# Mutating a nanobody against a NarL/FixJ family response regulator

The target, a DNA-binding response regulator from Nonomuraea (possibly one domain of it): MTAIRVLIADDQADVRGAIMMILNGTDDIEVVGEAGDGEQAVTMARELRPDVVLMDVRMPRLDGVSAAGRLTGVCAVLILTTFATDEDASRARRAGVAGFLLKDTEATALVEAVRAAARGSG

The starting nanobody binder, numbered sequentially along the chain: QVQLVESGGGLVQPGGSLRLSCVASGFDFSTSQFNWFRQAPGKEREFVAGVDILTGLIYYADSVKGRFTVSRDDAKNTVYLQMNSLKPEDTGVYYCKRVDRTTYRRLWGQGTQVTVSS

Co-folded model of the target and the binder:
């Protein structure tokens, strides 16, 4: 079984590092890149072809929901954010994201959400 | 040569202490994220603790919080796991894993055995 390949997109390096430590704590998930904004996330996802992009909503240049819309058919996108408005949730649903999680989600739930998203990206 | 070498394992009584070392060579220590894992016979490997050298973030599994401490010596390219108040359930092979945050290459050490038994 090959590892699930994940790209992390968040404008905060310490947030990316924490998520990476959680995901790299598993046997079956590998973080393969980090992006600091939505435009970089789209570019890198097209180049790296990850199974899942963990995408923050609020990022400079291109917000995460808009970036997710540009990745339809490329990879699964899982939104992970501090909090969300009803508008953010509606936009994410229309973009066809694999899921929408808050950043205070427990590590085991985050890991399971990544696994579930990867199964759908196939 | 690119290597991680764990050492410091052994047999210790419950309540005792051990200090594990993970010595890194052949790569840029400053861009590394190091994680300690352990595996008991018949069980899946589990995360114990980790440190991100770049950001300084340290993270512990709930089962070891307050008993284990991760530290580092950048001059020696070494990460440590100080294990205090050891319990029989801490028994297993302890592995050091490194991921480079710039290349995303992964490296595992060979493991060091920790046995907590009276």
């Amino acid at each position: 079984m090959t590892a699930i390949r994940v790209l992390i997109a968040d404008d905060q390096a310490d947030v990316r590092g924490a998520i990476m430590m959680i995901l790299n704590g598993t046997d079956d998930i590998e973080v393969v890149g980090e992006a600091g904004d939505g435009e970089q996330a789209v570019t890198m996802a097209r180049e790296l072809r990850p199974d899942v992009v963990l995408m923050d909503v609020r990022m400079p240049r291109l917000d995460g929901v808009s970036a997710a819309g540009r990745l339809t058919g490329v990879c699964a996108v899982l939104i992970l954010t501090t909090f969300a408005t009803d508008e953010d949730a509606s936009r994410a649903r229309r973009a066809g994201v694999a899921g929408f999680l808050l950043k205070d989600t427990e590590a085991t739930a985050l890991v399971e959400a990544v696994r579930a998203a990867a199964r759908g990206s196939g | 040569q690119v290597q991680l070498v764990e050492s410091g394992g052994g047999l210790v009584q419950p309540g005792g202490s051990l200090r594990l070392s993970c010595v890194a060579s052949g790569f840029d220590f400053s861009t590394s994220q190091f994680n300690w894992f352990r595996q008991a016979p018949g069980k899946e490997r589990e995360f114990v603790a980790g440190v991100d050298i770049l950001t300084g973030l340290i993270y512990y599994a709930d089962s070891v919080k307050g008993r284990f401490t991760v530290s580092r010596d950048d001059a020696k390219n070494t990460v440590y796991l100080q294990m205090n108040s050891l319990k029989p359930e801490d028994t297993g092979v302890y592995y050091c894993k490194r991921v480079d945050r710039t290349t995303y290459r992964r490296l595992w050490g060979q493991g060091t055995q920790v046995t907590v038994s009276s």

All structures and outcomes here are computed, and none is measured.

## Thr55Ser/Val99Thr/Tyr104Met/Arg106Lys

Problem: In the binder, Thr55 grazes the target and Val99 touches target Met20. Tyr104 covers target Met20 and Val31 to Glu34, hydrogen-bonding to Glu34, while Arg106 meets target Asn24, Glu30 and Val31. What does changing them together do?

Solution: Computed binding goes down. Thr99 hydrogen-bonds to Asn24 and Lys106 pairs with Glu30, but Met104 lacks the Glu34 bond. That may matter, though no mutation is isolated.

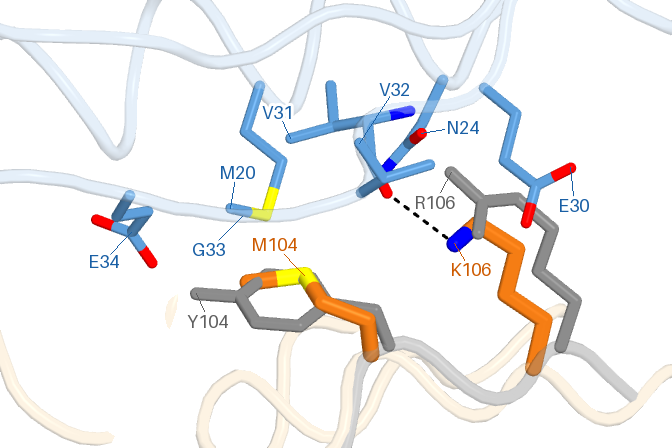
Tyr104Met and Arg106Lys near target Met20, Asn24 and Glu30 to Glu34, with old side chains gray, new ones orange and the target blue. Each close-up shows one of several predicted models, with close polar atoms joined by dashes; the text follows the consensus of the predictions, so the two can differ.

## Gln33Ala/Asn35Gln/Thr55Tyr/Tyr104Leu

Problem: Binder Gln33 hydrogen-bonds to target Gly17, Met21 and Asn24, Asn35 and Thr55 make glancing contact, and Tyr104 lies against the strand carrying target Glu34. How does this variant fare?

Solution: Predicted affinity falls sharply, and no reliable bound arrangement emerges. Removing the hydrogen bonds of Gln33 and Tyr104 is a possible cause.

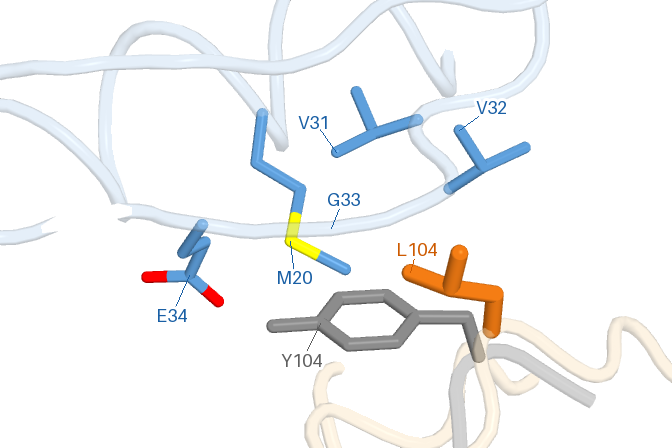
Tyr104Leu, overlaid on the parent's pose, near target Met20 and Val31 to Glu34.

## Arg101Pro

Problem: Binder Arg101, in CDR3, forms a salt bridge with target Glu34, bonds to the Ala13 backbone and touches Met20, close to the like-charged Arg16. What does proline do here?

Solution: The predicted loss is large, with no dependable pose. Proline cannot supply the charge or reach, and may also distort the loop.

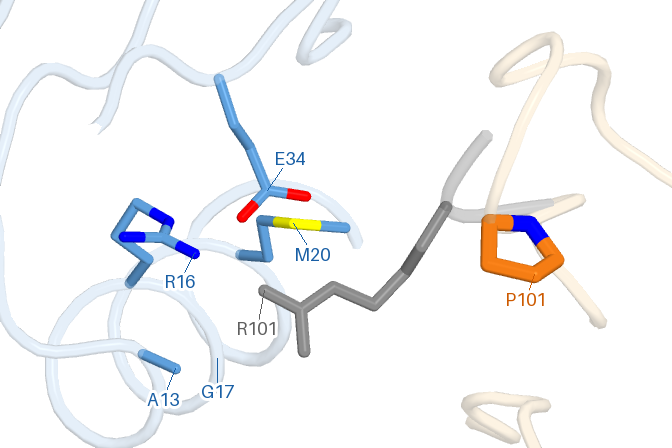
Arg101Pro near target Ala13, Arg16, Met20 and Glu34.

## Tyr104Asp

Problem: Binder Tyr104 lays its ring over target Met20 and Val31 to Glu34. What follows from a short, acidic replacement?

Solution: The variant is far less likely to bind, by the model, which cannot place it confidently. Aspartate probably gives up packing while bringing negative charge toward Glu34.

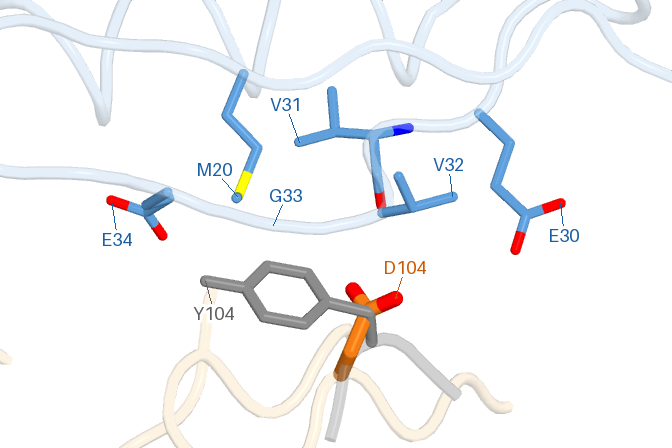
Tyr104Asp near target Met20 and Glu30 to Glu34.

## Asn35His

Problem: Binder Asn35, in CDR1, only brushes target Met21 and Asn24. What does histidine change?

Solution: Predicted affinity rises, and this variant becomes the parent. His35 rests against Met21, Asn24 and Gly25 and hydrogen-bonds to the backbone of Met21 and Gly25. The larger side chain probably fills space along this helix. Elsewhere, binder Asp52 reaches Met21 and the framework meets target Thr26 and Asp27, while the Val99 contact with Met20 and the Arg101 bond to Ala13 lapse.

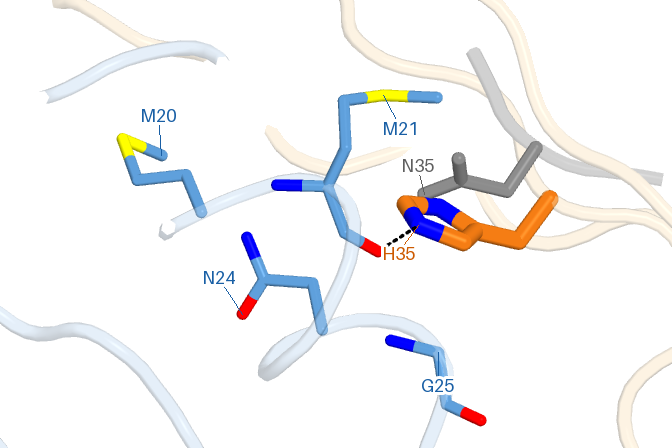
Asn35His beside target Met20, Met21, Asn24 and Gly25.

## Phe34Tyr

Problem: Binder Phe34 has no lasting contact with the target. Does an added hydroxyl matter?

Solution: Computed binding holds steady, and the parent stays. Tyr34 also sits apart from the target, which probably explains the indifference.

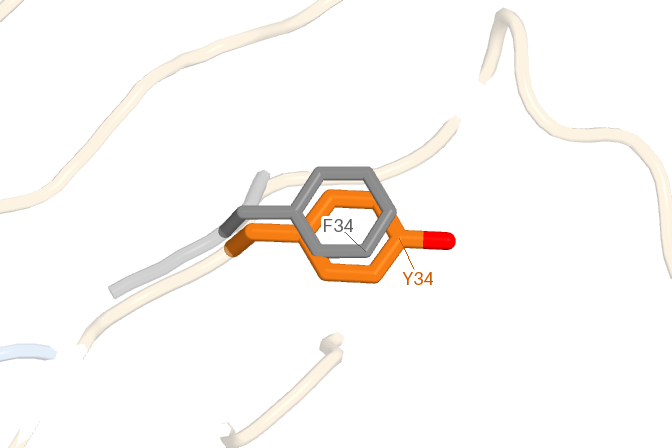
Phe34Tyr, with no target residue near enough to draw.

## Gly50Ala

Problem: Binder Gly50, in CDR2, skims target Met21. What does a methyl group do?

Solution: Predicted affinity is essentially unchanged, so the mutation is not kept. Ala50 meets Met21, but contacts with target Gly25, Thr26 and Asp27 thin out, and binder Glu44 nears the like-charged Asp27. These effects may cancel.

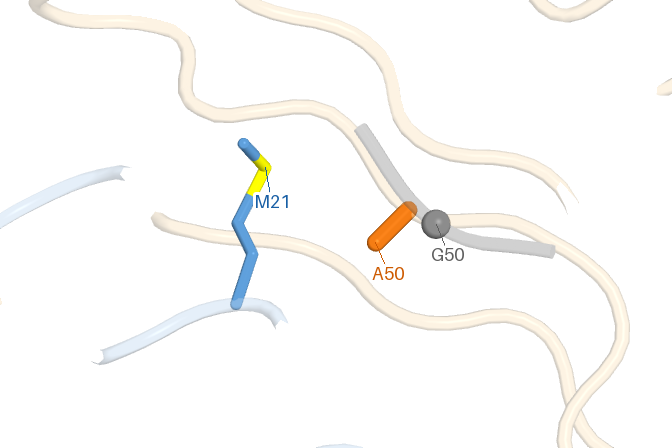
Gly50Ala beside target Met21.

## Gln33Thr/Gly50Ala/Ile53Leu/Ile58Thr

Problem: Binder Gln33 bonds to target Gly17 and Asn24 and leans on Met20 and Met21. Gly50 skims Met21, while Ile53 and Ile58 make no regular contact. What is their joint effect?

Solution: The result is a predicted gain, and all these mutations enter the parent. Thr33 only grazes Met20, Ala50 meets Met21, Thr58 brushes it, and Leu53 stays clear. Binder Leu57 now touches target Asp14. The contacts do not explain the gain well, and Gly50Ala alone was neutral.

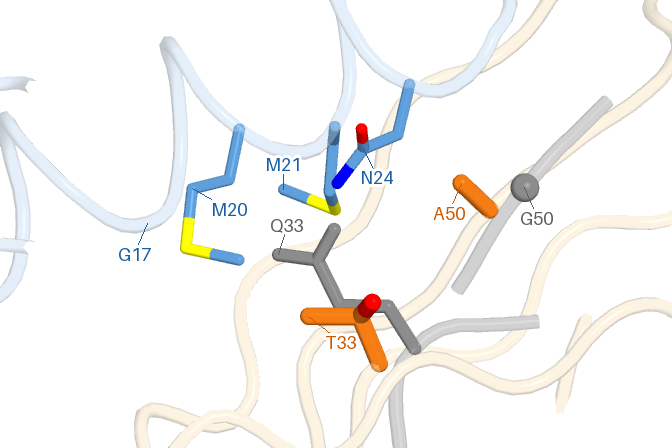
Gln33Thr and Gly50Ala near target Gly17, Met20, Met21 and Asn24.

## Val51Lys

Problem: Binder Val51 lies at the fringe of target Met21. How does lysine compare?

Solution: Computed binding stays level, and the parent is retained. Lys51 is just as marginal, so its charge apparently finds no target partner.

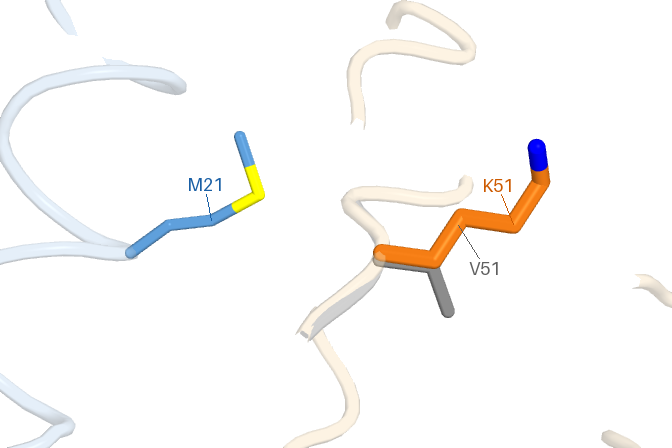
Val51Lys near target Met21.

## Tyr104Leu

Problem: Binder Tyr104 covers target Met20 and Val32 to Glu34, bonding to Glu34. What happens with leucine as the only change?

Solution: Computed binding goes down steeply, leaving no trustworthy pose. Hydrophobic bulk seems insufficient without the flat ring or its hydrogen bond. This mutation could also account for the loss in the earlier variant containing it.

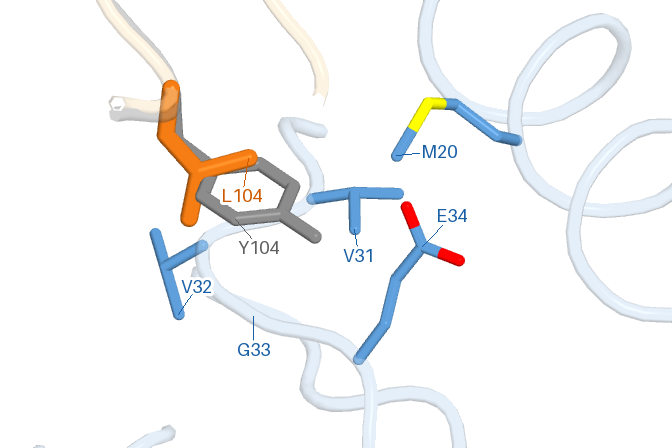
Tyr104Leu near target Met20 and Val31 to Glu34.

## Arg101Gln

Problem: Binder Arg101 touches target Met20 and pairs with Glu34, but sits near Arg16. What does a neutral, polar residue do?

Solution: Predicted affinity drops a long way. Gln101 hardly reaches Met20, the salt bridge disappears, and binder Tyr104 also loses Met20. Pairing with Glu34 appears to outweigh any repulsion from Arg16.

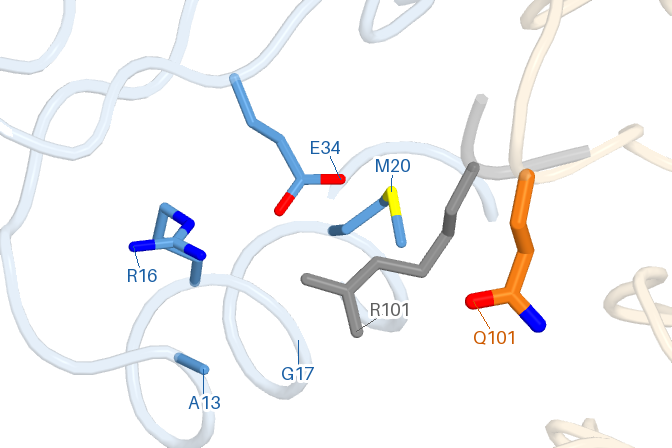
Arg101Gln near target Ala13, Arg16, Met20 and Glu34.

## Asp100Ser

Problem: Binder Asp100, in CDR3, has no persistent target contact. What comes of serine?

Solution: The variant is more likely to bind, by the model, and becomes the parent. Ser100 has no persistent contact either, so contacts offer no explanation. Removing negative charge from a loop facing target Glu30 and Glu34 might help.

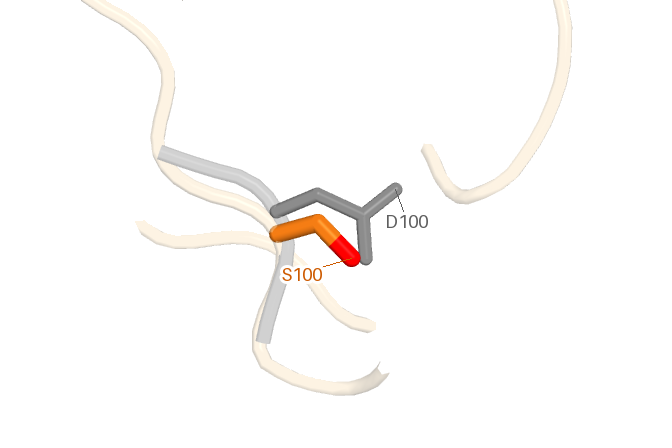
Asp100Ser, with no target residue within drawing range.

## Leu57Lys

Problem: Binder Leu57 rests on target Asp14. What does an opposite charge do there?

Solution: There is no clear predicted change, and Leu57 stays. Lys57 forms a salt bridge with Asp14, but the cost of shedding water may offset it.

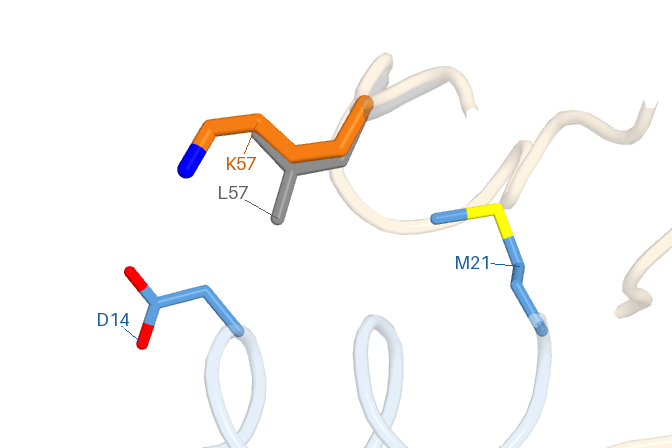
Leu57Lys near target Asp14 and Met21.

## His35Leu

Problem: Binder His35 bonds to the backbone of target Met21 and Gly25 and presses on Met21 and Asn24. How does a nonpolar side chain fare?

Solution: Computed binding is about the same, so His35 remains. Leu35 keeps only the Asn24 contact, while binder Thr33 reaches Met21 and Val99 reaches Met20 and Asn24. This packing may compensate for the hydrogen bonds.

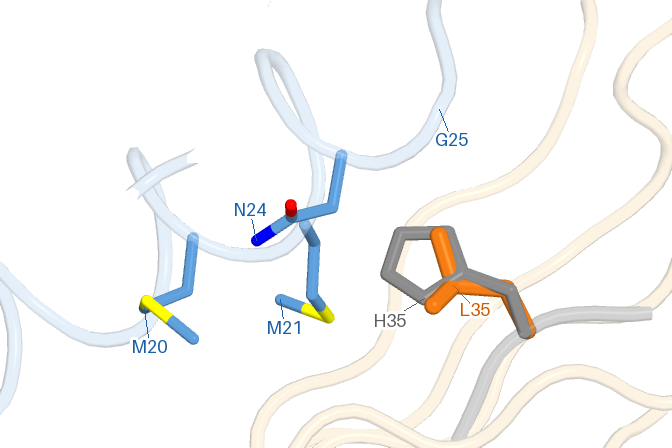
His35Leu beside target Met20, Met21, Asn24 and Gly25.

## Asp52Trp/Thr55Ser/Tyr59Leu/Arg106Ser

Problem: Binder Asp52 touches target Met21, Thr55 touches Asp14, and Tyr59 covers Met21 and Ile22. Arg106 pairs with target Glu30 and bonds to the Val31 backbone. What do these mutations do together?

Solution: A large predicted loss follows. Trp52 spreads over Asp14, Gly17 and Met21, but Leu59 keeps only Ile22, and both serines lose contact. Losing the Arg106 interactions is a plausible cause, though it is not isolated.

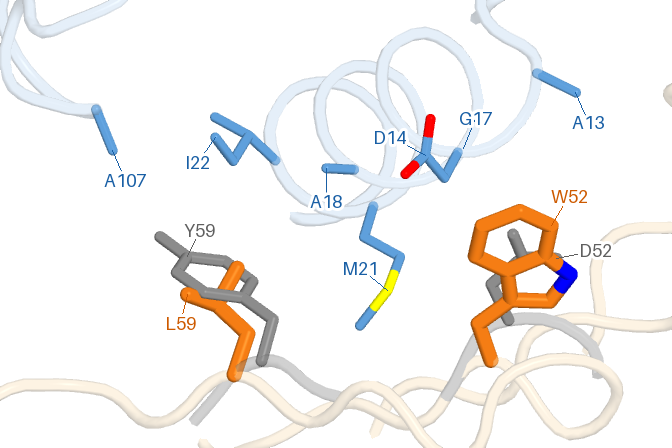
Asp52Trp and Tyr59Leu near target Asp14, Gly17, Ala18, Met21 and Ile22.

## Tyr104His

Problem: Binder Tyr104 packs against target Met20 and Val32 to Glu34, with a hydrogen bond to Glu34. What does histidine do in its place?

Solution: Predicted affinity is comparable, and Tyr104 stays. His104 preserves both the packing and the bond. An aromatic hydrogen-bond donor seems to suit this site, and methionine, leucine and aspartate do not fit that description.

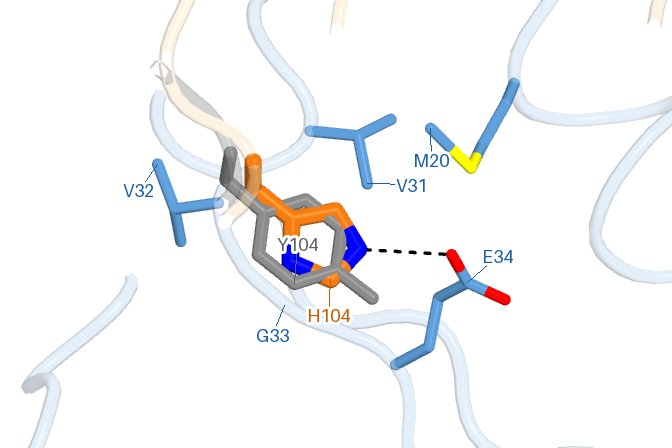
Tyr104His near target Met20 and Val31 to Glu34.

## The best design and what the predictions favor

The best design carries Gln33Thr/Asn35His/Gly50Ala/Ile53Leu/Ile58Thr/Asp100Ser. Its modelled interface is confident, and its predicted binding is far better than that of the starting design.

Its sequence: QVQLVESGGGLVQPGGSLRLSCVASGFDFSTSTFHWFRQAPGKEREFVAAVDLLTGLTYYADSVKGRFTVSRDDAKNTVYLQMNSLKPEDTGVYYCKRVSRTTYRRLWGQGTQVTVSS

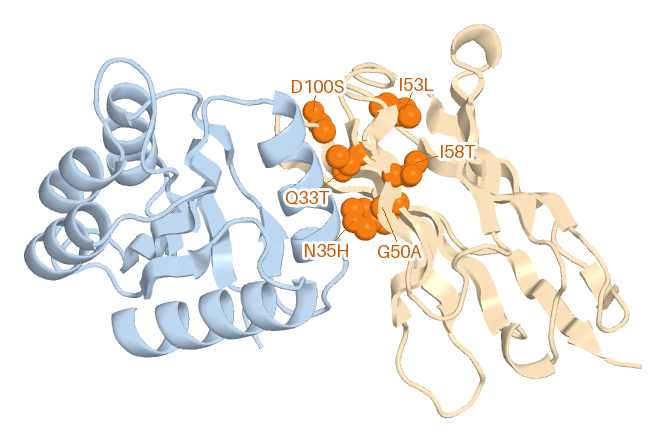
The whole final complex, with the target pale blue, the binder pale orange and side chains that differ from the start as orange spheres.

The predictions favor a CDR3 that engages target Met20 and the strand from Glu30 to Glu34. Binder position 101 does best with arginine, which pairs with Glu34, and position 104 with tyrosine or histidine. A positive residue at 106, facing Glu30, looks useful, though it was only changed alongside other mutations. Serine is preferred to aspartate at 100.

Along the target helix carrying Met21 and Asn24, histidine beats asparagine at binder position 35, and leucine does about as well in a later parent. Binder Ala50, Asp52 and Tyr59 surround Met21, Lys97 bonds to the Asn24 backbone, and Phe37 and Phe47 cover Gly25, although their individual value is unproven.

The clearest things to avoid are proline or glutamine at binder position 101 and leucine or aspartate at 104. An extra contact, such as the salt bridge from Lys57, does not by itself ensure a predicted gain.